A minibinder for a Marinimicrobia cohesin domain-containing protein

One phenylalanine stands out on this target, a cohesin domain-containing protein from a Marinimicrobia bacterium: it sits on a strand where a strand and a helix of the 71-residue binder converge. All structures and binding effects described here are computed, not measured.

Target: MIKQIFRTHLLVRFAGTVMMIFTLSCADSDYPMDNWIDVPLQELEPPAVFFNPHEINVSVGDTFAVNLYVLQVDNVAGVHLRVQYLRESLQFLDMELGELFIDAFDTLFFWDSTEASYLDVYSFYLADESTYSSGTRSIATAYFRAKNSLDSELIYLRPATRMVTPDNQPITIKSYGIAKINVN

Starting binder: MRFKIILKNGGKVIELEEPLDGKNRKNTEEIPELMEDIFDLFTQKKMDKEEREALMEYIKQFIKELQKEEQ

Here is the predicted structure of the unmutated complex.
């Protein structure tokens, strides 16, 4: 229903008169940007996607954060990440927008945790094809709570995980980092 | 939290969150499919500036309509 309406009405529509709530959740200067380029990455061949930190030790009941990252990408206009996690071990709580497109004025960020075994994350420019991002940048920060003393991994699911250029050309992802989550 | 959409347009931010309780909205499975379609449209070549602006306004209206459904 909604998909068909969107595709047939790509042109102008009026909204009802509803007060919009604007939330600027700008970031976070608490972590050093320049250290991300120098993060020792265990033999990941760029361009890559990875997690930082790549190993996390927590206790049952703890809340922790994991950053989703691109490594040495060039000319990225959009990403779709599918992240597998073990719901028996971890409760997904929330995700914050990262810095991949921090300088852009027109972006869309969307995450979905509806499925029991994975998260979907989309982040992309809405600008023309002359805008892009390059380098090693955070895509998002995922927050979890450890539910059980059960070790697990965060994994990018390769059939769905992708990055594209402004011309919608696939960027070949050469390697995929794993995060080990140890829960005591 | 079940999903979150953050739209940035001209520096202005519009957010929509759906809590994990699962009661508020019918057909919420369609939202991920729509976001995939929007992703593909914006990353395709040959969308001119007017088409991009029209699609941006449509996304804004779509988010506003979802916000009304919570009332």
């Amino acid at each position: 229903m909604i998909k068909q309406i969107f595709r047939t009405h790509l042109l102008v529509r009026f909204a009802g008169t509803v007060m919009m709530i604007f939330t600027l959740s700008c970031a976070d200067s608490d972590y050093p940007m320049d250290n991300w380029i120098d993060v020792p990455l265990q033999e990941l061949e760029p361009p890559a996607v990875f997690f930082n930190p790549h190993e996390i030790n927590v206790s049952v009941g703890d809340t922790f954060a994991v950053n989703l990252y691109v490594l040495q990408v060039d000319n990225v206009a959009g990403v779709h990440l599918r992240v597998q996690y073990l719901r028996e071990s971890l409760q997904f709580l929330d995700m914050e927008l990262g810095e991949l497109f921090i300088d852009a004025f027109d972006t869309l960020f969307f995450w979905d945790s509806t499925e029991a075994s994975y998260l979907d994350v989309y982040s992309f420019y809405l600008a023309d094809e002359s805008t892009y991002s390059s380098g090693t940048r955070s895509i998002a920060t995922a927050y979890f709570r450890a539910k059980n003393s059960l070790d697990s991994e965060l994994i990018y699911l390769r059939p769905a995980t992708r990055m594209v250029t402004p011309d919608n050309q696939p960027i070949t992802i050469k390697s995929y980092g794993i995060a080990k989550i140890n829960v005591n | 939290m079940r999903f979150k959409i953050i739209l940035k347009n001209g520096g202005k931010v519009i957010e929509l969150e759906e809590p994990l309780d699962g009661k508020n909205r019918k057909n919420t499975e369609e939202i991920p499919e729509l976001m995939e379609d929007i992703f593909d449209l914006f990353t395709q070549k040959k969308m001119d500036k007017e088409e991009r602006e029209a699609l941006m306004e449509y996304i804004k209206q779509f988010i506003k309509e979802l916000q009304k459904e919570e009332q």

That residue is target Phe110. The binder's first strand pairs with the target backbone around it, its first helix lies across target Phe110, Tyr122 and Phe124, and its second helix reaches target Phe6 and Leu126. Each variant makes replacements in the running best, initially the starting binder.

Would p.Met35Tyr be a step backward for this binder?

Prediction: Yes, binding worsens. In the first helix, Met35 rests against target Phe110. Tyrosine keeps that contact and adds target Leu108, but the binder shifts. Its hydroxyl or its rigid bulk may fit poorly among these nonpolar side chains.

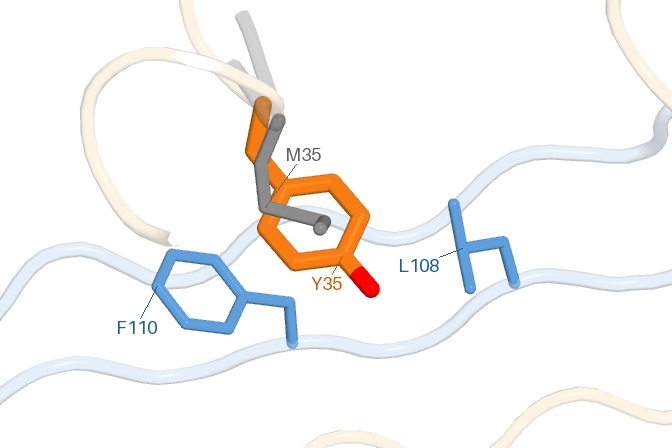
The p.Met35Tyr replacement beside target Leu108 and Phe110, with the old side chain gray, the new one orange and target residues blue. These views use one predicted model apiece and draw its polar contacts as dashes; a bond that most other predictions lack is treated as absent in the text.

How does p.Tyr58Glu alter the way the binder recognises the target?

Prediction: Recognition is essentially unchanged. Tyr58, in the second helix, leans on target Phe6, whereas glutamate finds no lasting partner and the binder repositions. The ring contact seems to contribute little. The running best keeps Tyr58.

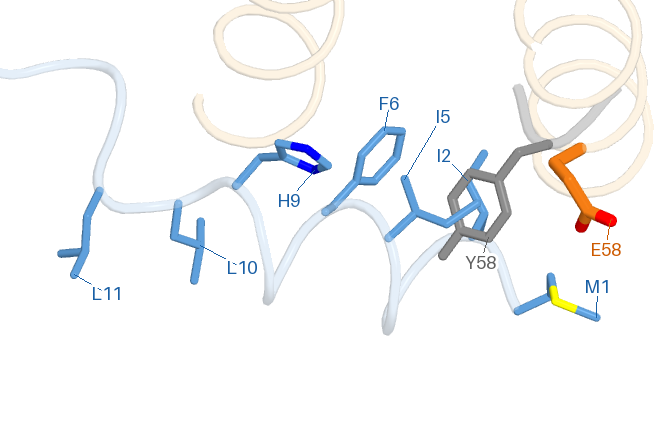
Position 58 in p.Tyr58Glu, with target residues including Ile5, Phe6, His9 and Leu10.

Is this binder a worse binder after p.Ile59Val than the running best is?

Prediction: No, it binds better. Ile59, in the second helix, has no stable target contact, yet the smaller valine meets target Leu108. The binder resettles, bringing its Met35 against target Leu108 and Tyr122 while losing salt bridges to target Asp94 and Arg162. Removing one carbon may let the nonpolar surfaces nest more snugly. Val59 is carried forward.

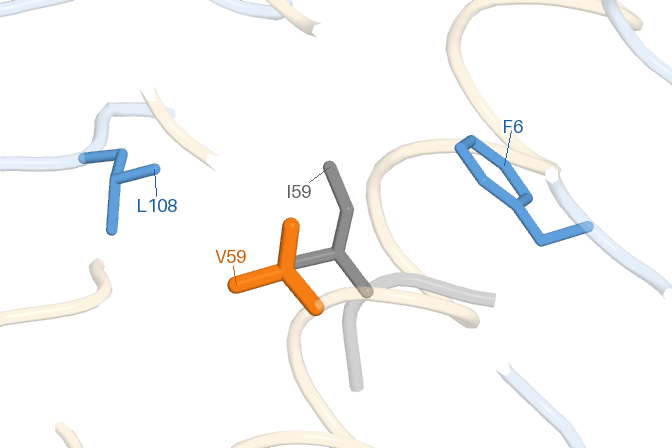
The p.Ile59Val replacement near target Phe6 and Leu108.

Quick question: does p.Phe3Asp/p.Lys8Gln/p.Met56Phe make the binder bind the target better?

Prediction: No, it binds far worse, and no reliable bound arrangement emerges. In the running best, strand residue Phe3 touches target Phe110, Lys8 hydrogen-bonds to the backbone of target Ala104 and Thr107, and second-helix Met56 contacts target Asp106 and Leu126. Placing a charge beside Phe110 could be costly, but the three effects cannot be separated here.

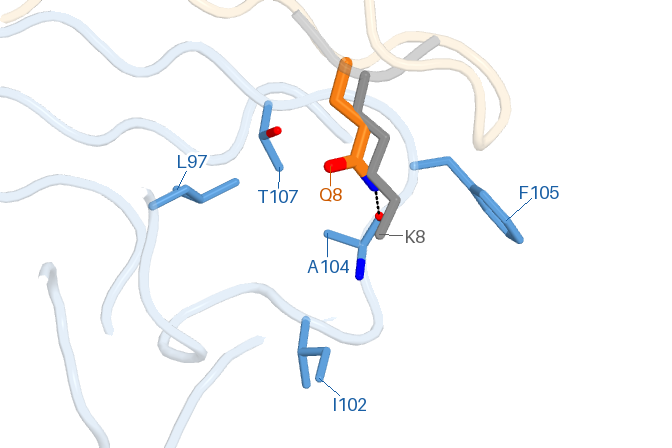
The p.Lys8Gln replacement with target Leu97, Ile102, Ala104, Phe105 and Thr107.

Tell me plainly whether p.Met56Phe alone helps or harms binding.

Prediction: It harms. Phenylalanine touches target Asp106 and Leu126 just as methionine does, but the binder moves. Its Lys8 loses packing against target Ala104 and Thr107, and its Gly11 loses a backbone hydrogen bond to target Phe105. The stiffer ring may disturb that end of the strand pairing.

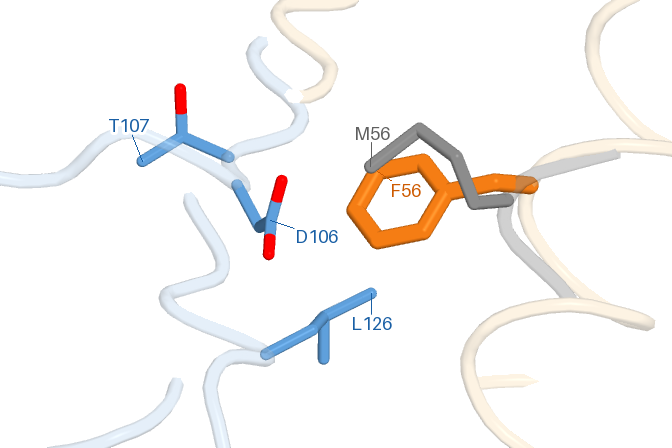
The p.Met56Phe replacement beside target Asp106, Thr107 and Leu126.

True or false: p.Lys8Trp/p.Glu36Met/p.Lys46Tyr strengthens binding to the target.

Prediction: False; binding gets much weaker, with no dependable placement of the binder. Besides changing strand residue Lys8, the variant removes first-helix Glu36, which bonds to target Tyr122 and Arg162, and loop residue Lys46, which pairs with target Asp167. Uncharged side chains cannot form those salt bridges, though no single replacement can be blamed.

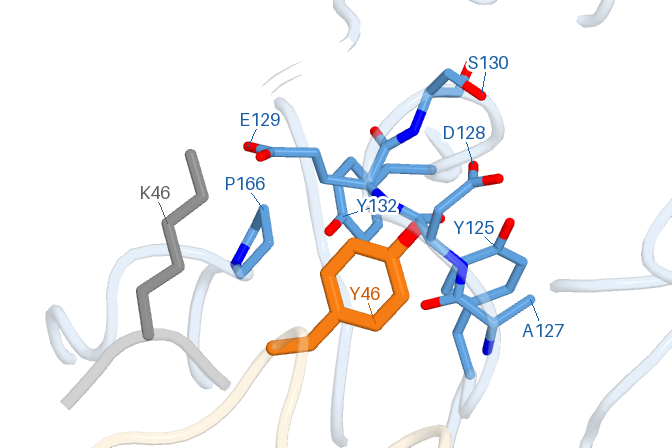
The p.Lys46Tyr replacement, with the variant laid onto the earlier design's pose, near target residues including Asp128, Glu129 and Pro166.

Would p.Leu41Ala be a step backward?

Prediction: Yes, binding worsens. Leu41, in the first helix, only grazes target Asn168, and alanine makes no consistent contact. The binder shifts, regaining salt bridges to target Asp94 and Arg162 but pulling its Met35 away from target Leu108 and Tyr122. Leucine's own contact hardly explains the loss; it may help hold the helix in position.

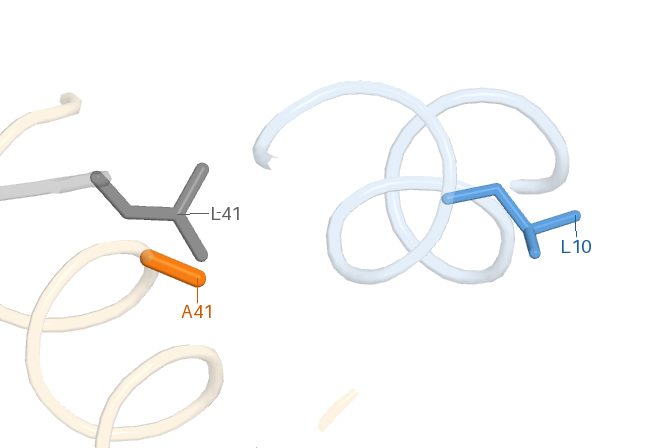
Position 41 in p.Leu41Ala, with target Leu10.

How does p.Val59Gln alter recognition of the target?

Prediction: Recognition worsens sharply. Valine sits against target Leu108, while glutamine merely brushes it and target Phe6. As the binder moves, its Ile31 leaves target Phe110 and its Met35 leaves target Tyr122. With isoleucine also behind valine, this spot appears to suit a compact, nonpolar side chain.

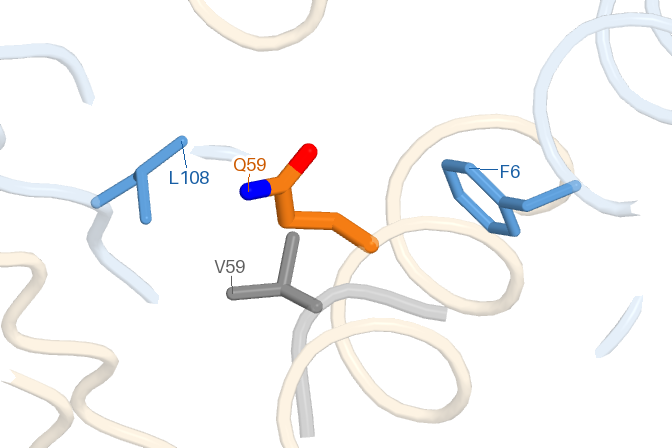
The p.Val59Gln replacement near target Phe6 and Leu108.

Is the binder worse after p.Pro32Lys/p.Thr43Glu/p.Met56Phe than the running best is?

Prediction: No, it binds better. In the first helix, Pro32 only skims target Phe110 and Asp112. Lysine lies against both and forms salt bridges with target Asp112 and Asp120, despite the like charge of target Arg82 nearby. Further along that helix, Glu43 makes only faint contact, as threonine does, while Phe56 keeps methionine's partners. Matching lysine to an acidic patch is a plausible source of the gain, especially as Phe56 alone is unfavorable, but no variant isolates it. All three replacements are carried forward.

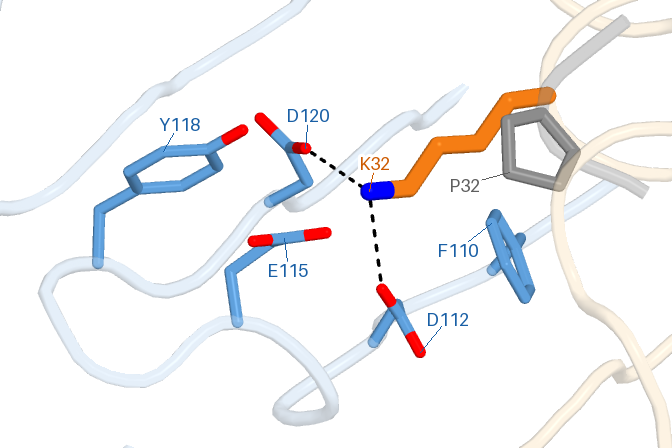
The p.Pro32Lys replacement with target Phe110, Asp112, Glu115, Tyr118 and Asp120.

Does p.Met35Tyr make this new running best bind the target better?

Prediction: No, it binds far worse. Met35 now lies among target Leu108, Phe110, Tyr122 and Phe124. Tyrosine touches the same residues, but the binder shifts and its Thr28 loses target Asp112. The list of partners does not explain the drop; burying a hydroxyl in this largely nonpolar patch might.

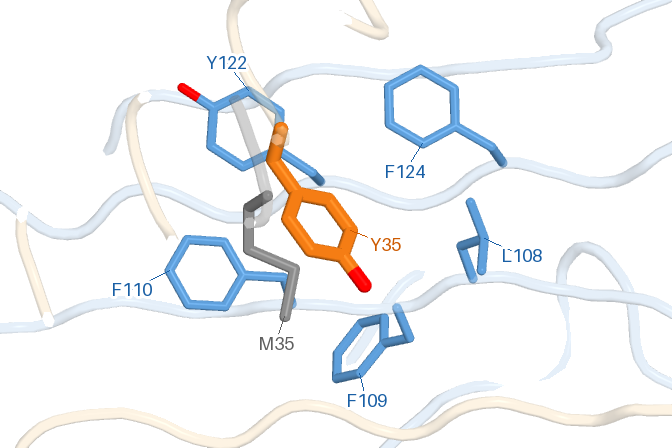
The p.Met35Tyr replacement among target Leu108, Phe109, Phe110, Tyr122 and Phe124.

Does p.Phe39His help or harm binding?

Prediction: It harms. Phe39, in the first helix, covers target Gly78, Val79, His80, Phe124, Arg162, Met163 and Val164. Histidine retains only Val79, Phe124 and Arg162, adding a hydrogen bond to the arginine. That bond apparently cannot repay the packing lost with a smaller, more polar ring.

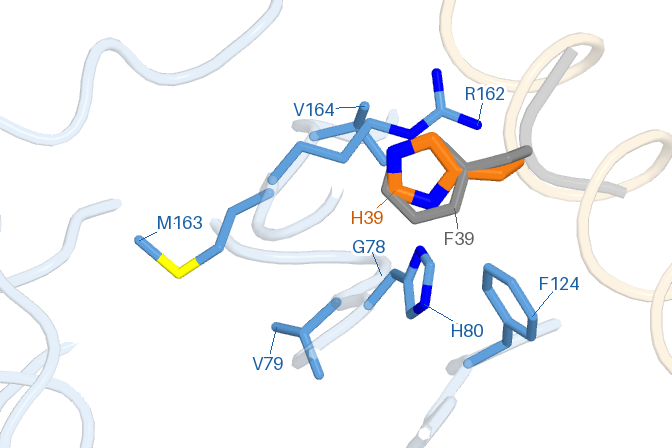
The p.Phe39His replacement with target residues including Val79, His80, Phe124 and Arg162.

True or false: p.Glu33Asp strengthens binding to the target.

Prediction: False; binding is essentially unchanged. Neither acid holds a target contact from this first-helix position, so shortening the side chain while keeping its charge probably matters little. Glu33 stays.

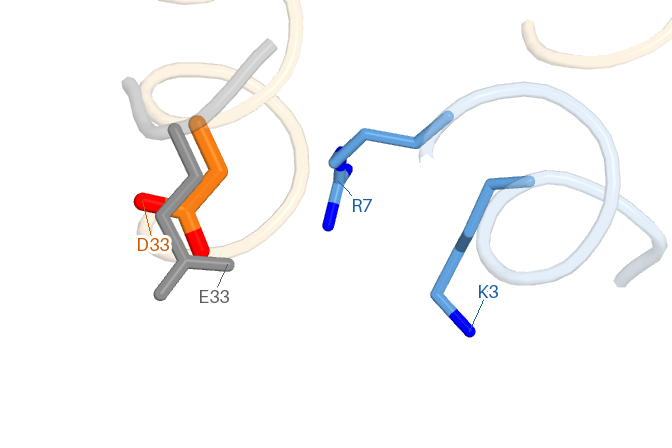
Position 33 in p.Glu33Asp, with target Lys3 and Arg7.

Would p.Ile5Gln/p.Lys32Asn/p.Lys46Phe be a step backward?

Prediction: Yes, binding worsens greatly, and the complex has no trustworthy arrangement. The variant makes strand residue Ile5 polar where it meets target Phe110. It also removes the charges that pair Lys32 with target Asp112 and Asp120, and Lys46 with target Asp167. Any or all of these could contribute.

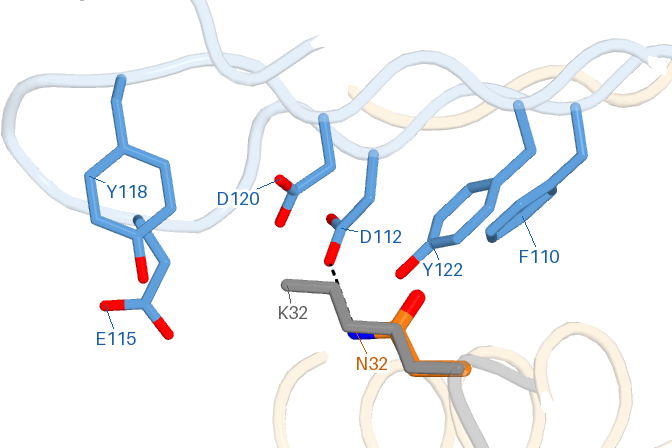
The p.Lys32Asn replacement with target Phe110, Asp112, Glu115, Tyr118, Asp120 and Tyr122.

How does p.Phe39Glu alter the way the binder recognises the target?

Prediction: Recognition worsens markedly. Phenylalanine's broad footprint around target Val79, Phe124 and Val164 gives way to packing and a hydrogen bond with target Tyr122 alone. The binder shifts, and its Phe3 leaves target Phe110. Glutamate forms no salt bridge with target Arg162. Together with histidine, this suggests that the site needs nonpolar bulk more than polar bonds.

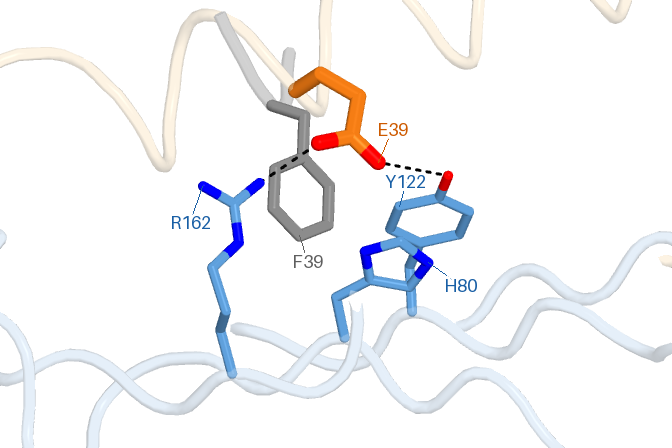
The p.Phe39Glu replacement, with the old binder laid onto the new pose, near target His80, Tyr122 and Arg162.

Is the binder worse after p.Met35Phe than the running best is?

Prediction: No, it binds better. Phenylalanine gives up methionine's contact with target Leu108 but keeps target Phe110, Tyr122 and Phe124. Binder Thr28 gains a hydrogen bond to target Thr114 and Gly11 regains one to target Phe105, although Lys32 loses its salt bridge to target Asp112. A ring seems to suit this aromatic cluster, which points to the hydroxyl as tyrosine's problem. Phe35 is kept.

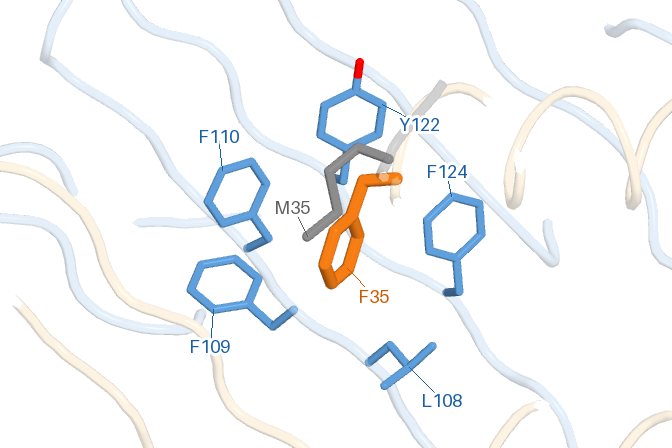
The p.Met35Phe replacement among target Leu108, Phe109, Phe110, Tyr122 and Phe124.

The overall best design carries p.Pro32Lys/p.Met35Phe/p.Thr43Glu/p.Met56Phe/p.Ile59Val. It is predicted to bind far better than the starting binder, with a confidently modelled interface.

Final binder: MRFKIILKNGGKVIELEEPLDGKNRKNTEEIKELFEDIFDLFEQKKMDKEEREALFEYVKQFIKELQKEEQ

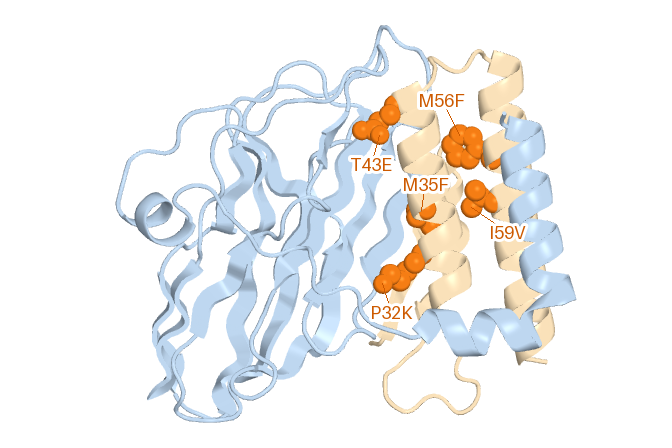
The whole final complex, with the target pale blue, the binder pale orange and the side chains that differ from the start as orange spheres.

The predictions favor a binder that pairs a strand with the target backbone from Phe105 to Ser113 and covers the neighboring nonpolar surface. The clearest preferences are phenylalanine at binder position 35, against target Phe110, Tyr122 and Phe124; phenylalanine at 39, against target Val79, Phe124 and Val164; and a compact valine at 59, against target Leu108. Leucine at 41 is preferred to alanine, while positions 33 and 58 tolerate the replacements tried.

Complementary charges surround this core in the final model: binder Lys32 with target Glu115 and Asp120, binder Asp40 and Glu43 with target Arg162, and binder Lys46 with target Asp167. Their individual worth is untested, as is that of binder Phe3, Ile5 and Lys8, and Phe56 is supported only in combination. Above all, the predictions argue against polar groups in the core, whether tyrosine at 35, histidine or glutamate at 39, or glutamine at 59.